Biochemist: The target is the toxin HicA from Campylobacterales, possibly just one domain of it, and the binder is a 90-residue minibinder.

The target sequence is MASKDKLLKRIQNNPKAVSFADLQKLLEYNGFVLDRVKGSHHTFYKGDITFTIPYRKPVKEIYVKIALKFIQGDNQ

The starting binder is MSEPTREAVSALKVLAERVKDKPTLKLIVEYLISLLENADDRETAEVVASMLEDPRGKRFLKKAISEAGVPGELEKYEAIFDRFIEEVNQ

What does the site look like?

Structural biologist: It spans strands, which carry target H41, T43, Y45 and I49 through T52, and a helical surface bearing target I62, Y63, I66 and F70. The binder meets it mainly with helices 2 and 3. All structures and binding changes here are computed predictions, unconfirmed by measurement.

Biochemist: Each binder mutant is built on the incumbent, the best design so far, and compared with it. What does R56L do?

Structural biologist: Predicted binding is essentially unchanged, so the starting design stays. On binder helix 4, R56 forms a salt bridge with target D35 and rests against target Y45. Leucine gives up both and only grazes target T50, which suggests that those arginine contacts add little overall.

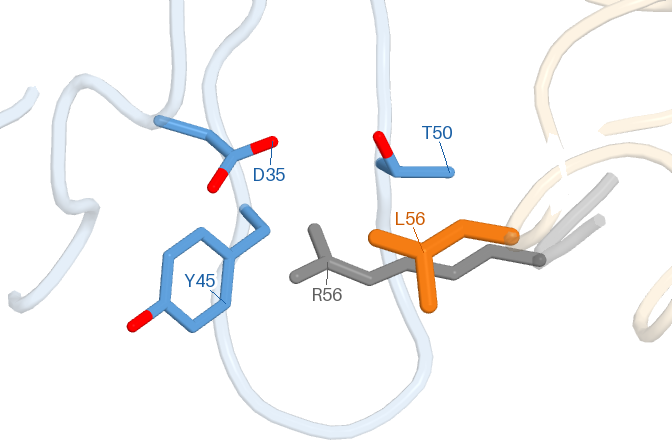
R56L near target D35, Y45 and T50, with the old side chain gray, the new one orange and target residues blue. The close-ups each come from a single predicted structure, whose polar contacts are dashed; the text counts only contacts that most of the models share.

Biochemist: What about L27F, on helix 2?

Structural biologist: Affinity is expected to stay about level, and leucine is retained. L27 lies against target F70, while phenylalanine also reaches target K69, and binder R56 picks up target T50. The larger ring touches more of the target without an evident benefit.

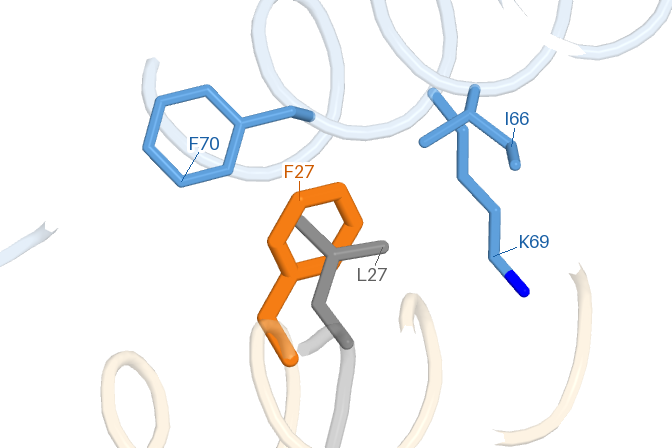
L27F beside target I66, K69 and F70.

Biochemist: How does D54M fare?

Structural biologist: It is predicted to boost binding and becomes the incumbent. This binder loop residue trades a salt bridge with target R36 for packing against target T43. Binder M51 also gains contact with target T52, and binder R56 with target T50. An exposed salt bridge competes with water, so broader packing across the strands may be worth more.

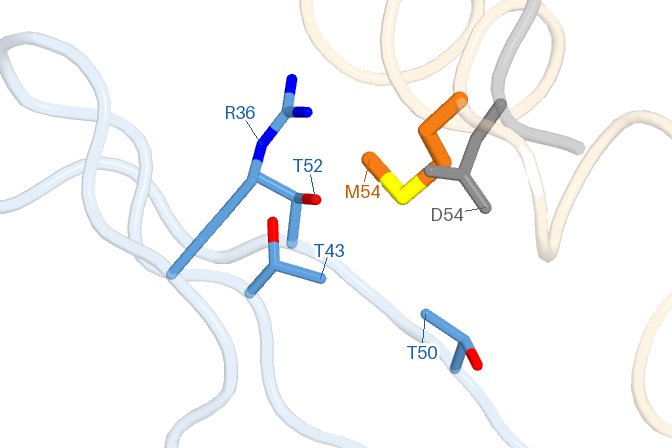
D54M with target R36, T43, T50 and T52.

Biochemist: With M54 in place, what comes of N38H?

Structural biologist: No appreciable change in affinity is expected, so N38 stays. On helix 2, asparagine only brushes target I62, whereas histidine packs against it. Elsewhere, binder R56 loses its salt bridge to target D35. These changes may offset each other, or both may be minor.

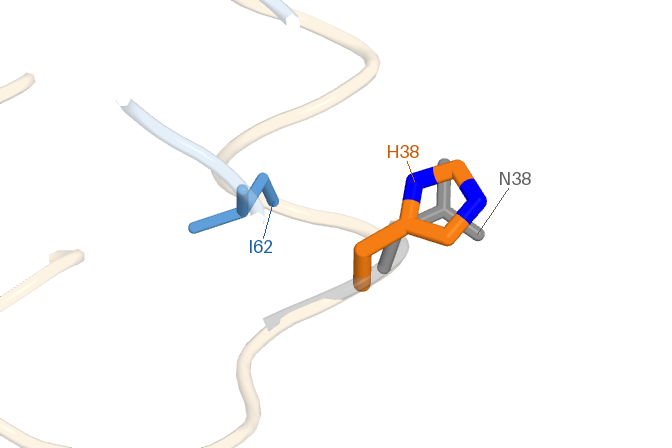
N38H next to target I62.

Biochemist: And L35F, on the same helix?

Structural biologist: That mutation is expected to reduce affinity and is set aside. L35 nestles against target I62, Y63 and I66. The mutant cannot be placed reliably on the target, so its contacts are unknown. A rigid aromatic ring may fit this patch less well than leucine, but that is an inference.

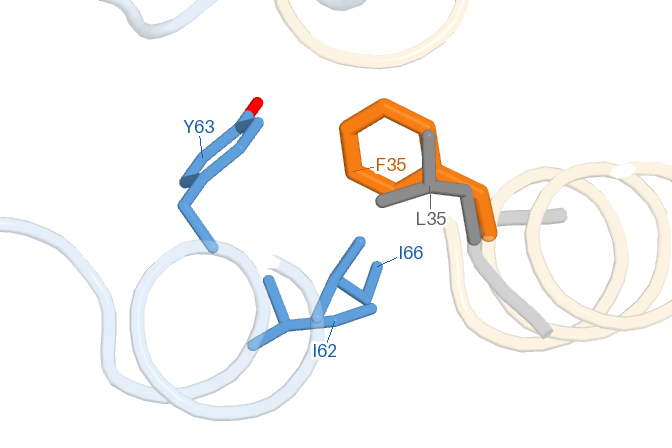
L35F with target I62, Y63 and I66.

Biochemist: What happens with E46D, on helix 3?

Structural biologist: Binding is predicted to hold steady, and the incumbent stands. Both glutamate and aspartate make only glancing contact with target H41. Shortening a peripheral side chain while keeping its charge probably changes little that the target encounters.

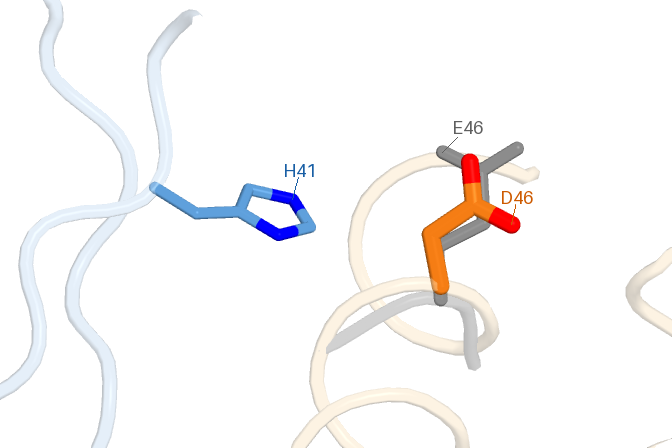
E46D near target H41.

Biochemist: What is the prediction for T44V?

Structural biologist: It is expected to enhance affinity greatly, and joins D54M in the incumbent. On helix 3, threonine hydrogen-bonds to target Y63, while valine lightly touches target I62 and Y63. Binder E43 now hydrogen-bonds to that tyrosine and packs against target K60, and binder N38 settles against target I62. Binder L35 loses target I62, however, and binder M54 loses target T43.

Valine is nearly threonine's shape, with a methyl replacing the hydroxyl. It plausibly suits the nonpolar surroundings better, while the tyrosine still finds a polar partner.

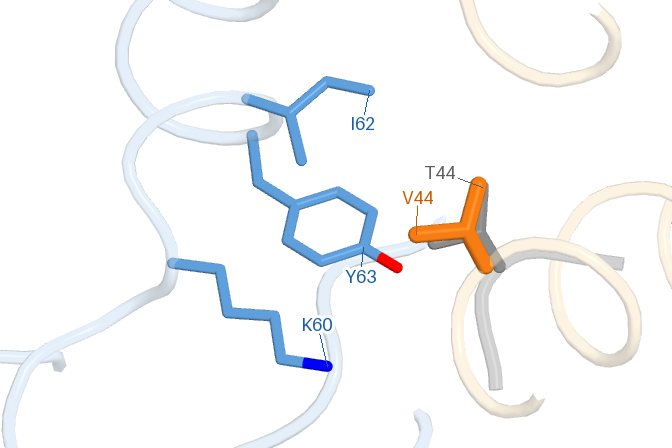
T44V with target K60, I62 and Y63.

Biochemist: And V44M at that same position?

Structural biologist: Methionine is predicted to diminish binding sharply, so valine stays. It replaces valine's light touches with fuller packing on target I62. Binder T24, I28 and L35 also gain contacts with target I49, F70 and I62, respectively. Those gains do not explain the result, though the longer chain may be accommodated only with strain.

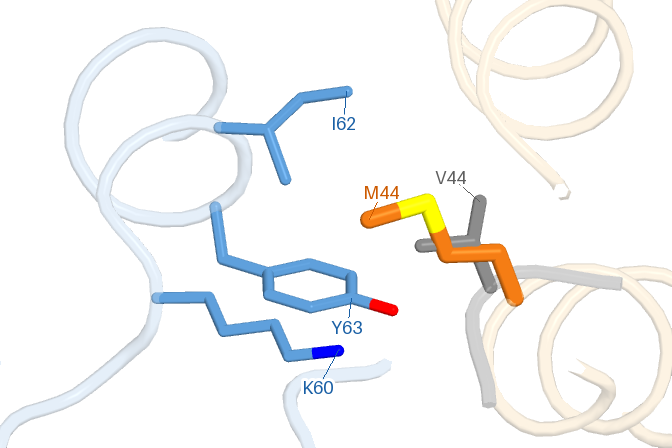
V44M beside target K60, I62 and Y63.

Biochemist: Back on helix 2, how does L35V compare?

Structural biologist: It is expected to reduce affinity substantially and is dropped. Both residues contact target I66, but binder E43 loses its packing on target K60 and its hydrogen bond to target Y63. Binder M54 meanwhile gains target R36 and T43. Valine is shorter and less favorable in helices, so it may alter how the binder sits. Taken with L35F, this suggests that leucine's particular shape matters.

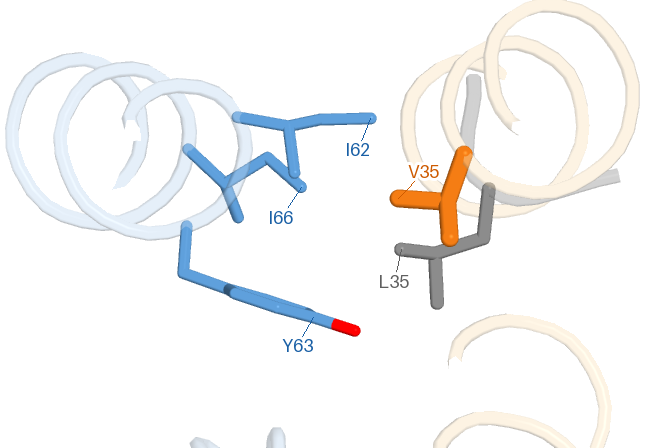
L35V near target I62, Y63 and I66.

Biochemist: What does Y31A do?

Structural biologist: This mutant is predicted to boost binding and takes over as incumbent. On helix 2, Y31 contacts target F51, I66 and F70 and hydrogen-bonds to the backbone of target T52. Alanine keeps only target F70, while binder M54 regains target T43. The contacts alone do not account for the improvement. Alanine favors helices, and removing a bulky ring may let the surfaces meet more comfortably.

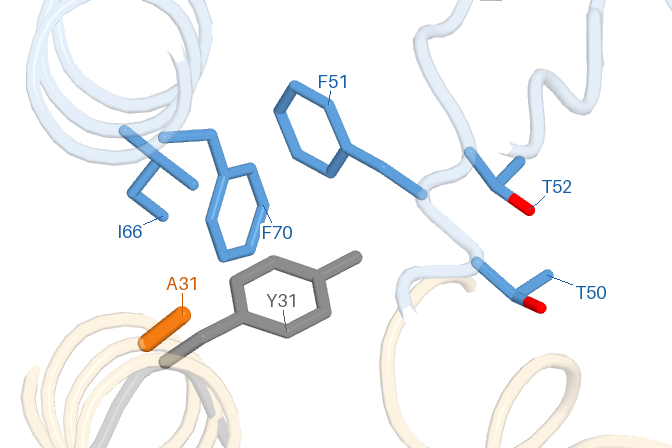
Y31A with target F51, T52, I66 and F70.

Biochemist: With A31 carried forward, what about I28L?

Structural biologist: The swap is expected to reduce affinity, so isoleucine remains. On helix 2, I28 lies against target D48 and I49, whereas leucine meets target I49 and F70. Binder T24 gains target I49, and binder L27 loses target K69. The two side chains are the same size, so moving the branch point may redirect the packing unfavorably.

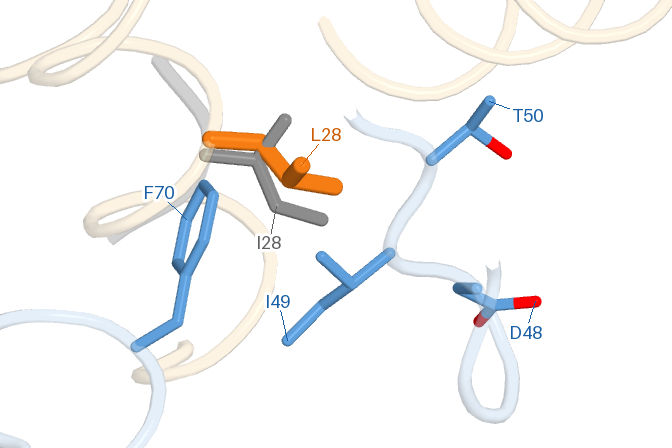
I28L among target D48, I49, T50 and F70.

Biochemist: How about M54T in the loop?

Structural biologist: Threonine is predicted to diminish binding, and M54 is kept. Methionine reaches target T43, but threonine has no lasting target contact. Binder A31 gains target I66, while binder L27 loses target K69 and binder R56 loses target D35 and Y45. Since methionine also outranks aspartate, its nonpolar reach seems useful here.

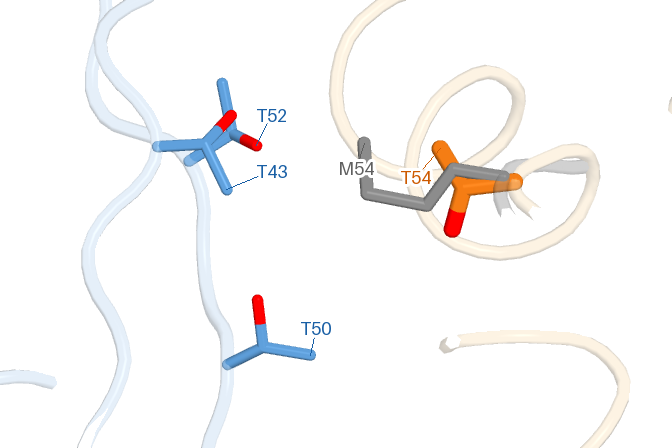
M54T near target T43, T50 and T52.

Biochemist: What does R56F bring?

Structural biologist: Expected affinity is about the same, leaving the incumbent in place. Phenylalanine retains arginine's contact with target T50, but loses target Y45 and the salt bridge to target D35. Binder T24 gains target I49, binder L35 and V44 gain target I62, and binder I28 loses target D48. The rearrangement apparently amounts to little.

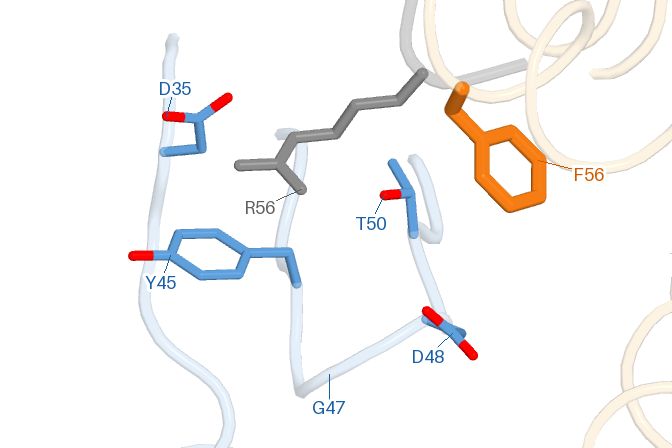
R56F with target D35, Y45, D48 and T50.

Biochemist: And V47W, on helix 3?

Structural biologist: It is predicted to diminish binding severely and is not adopted. V47 sits among target H41, T52, P54 and Y63, where the strands meet the helical surface. Tryptophan keeps all but target P54. Binder I28, E43 and M51 lose target D48, P54 and T52, respectively, although binder E30 gains a salt bridge to target K69 and binder A31 reaches target I66. The large indole probably pushes neighboring packing out of place.

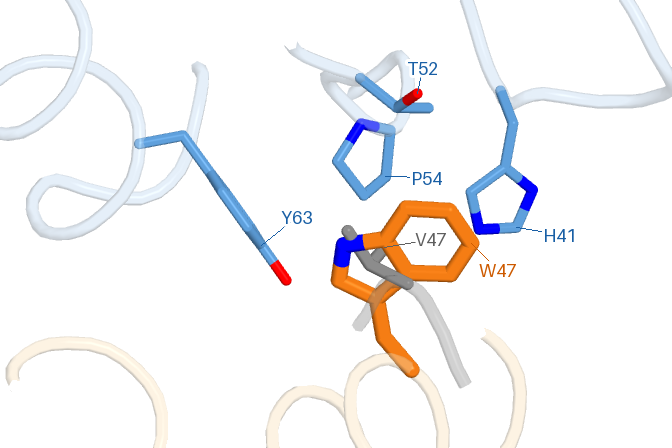
V47W among target H41, T52, P54 and Y63.

Biochemist: Where does L27A land?

Structural biologist: About level in predicted binding, so L27 stays. Leucine touches target K69, F70 and G73, and alanine keeps only F70. Binder T24, L35 and K63 gain packing on target I49, I62 and D48, respectively. With phenylalanine also neutral, this position appears tolerant of size.

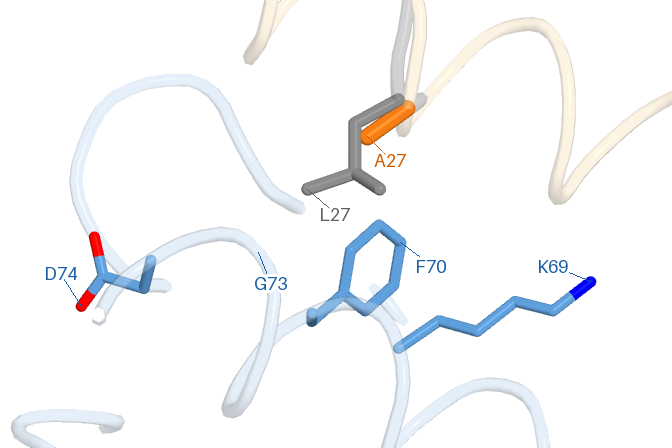
L27A beside target K69, F70, G73 and D74.

Biochemist: What about R56S?

Structural biologist: Serine is expected to leave affinity much as it is, and the incumbent holds. It keeps target T50 while giving up target D35 and Y45, and binder A31 and L35 gain target I66 and I62, respectively. Leucine, phenylalanine and serine all roughly match arginine, so its salt bridge looks dispensable.

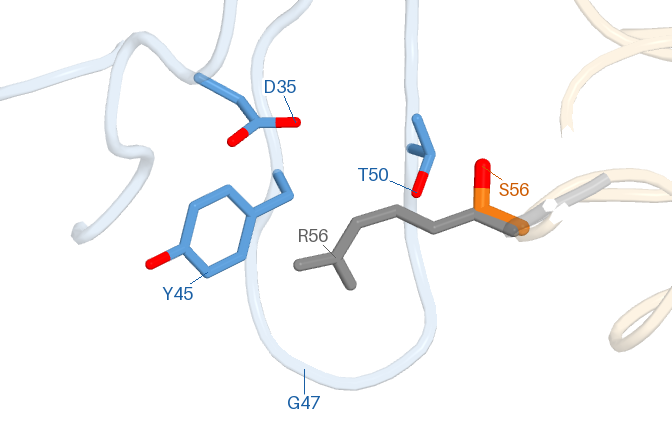
R56S near target D35, Y45, G47 and T50.

Biochemist: Which design is best overall?

Structural biologist: D54M+T44V+Y31A, which is expected to enhance affinity greatly over the start and has a confidently modelled interface.

Its sequence is MSEPTREAVSALKVLAERVKDKPTLKLIVEALISLLENADDREVAEVVASMLEMPRGKRFLKKAISEAGVPGELEKYEAIFDRFIEEVNQ

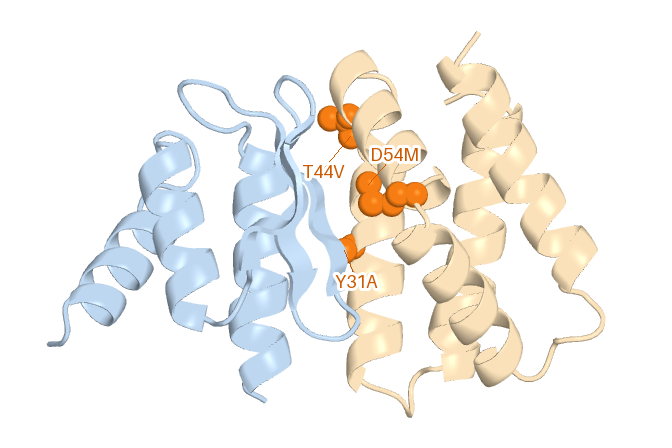
The whole final complex, with the target pale blue, the binder pale orange and the side chains changed by D54M+T44V+Y31A as orange spheres.

Biochemist: So what does this target want from a binder?

Structural biologist: The predictions favor closely fitted nonpolar side chains. On binder helix 2, that means isoleucine at 28 against target D48 and I49, a small alanine at 31 against target F70, and leucine at 35 against target Y63 and I66. On helix 3, they favor compact valines at 44 and 47, near target Y63, and in the following loop a long, flexible methionine at 54 that reaches target T43.

Binder M51 covers target F51 and T52, binder D41 and E43 pair with target K60, and binder K63 pairs with target D48, though no mutant tests those positions directly. Binder positions 27, 38, 46 and 56 tolerate the substitutions tried.

The predictions argue against extra bulk at binder 44 or 47, a ring or a shorter branch at 35, leucine at 28, and short polar residues at 54. Fit appears to matter more than added contacts, and a polar bond is not automatically worth keeping: each retained mutation gives up a salt bridge or hydrogen bond at its own position.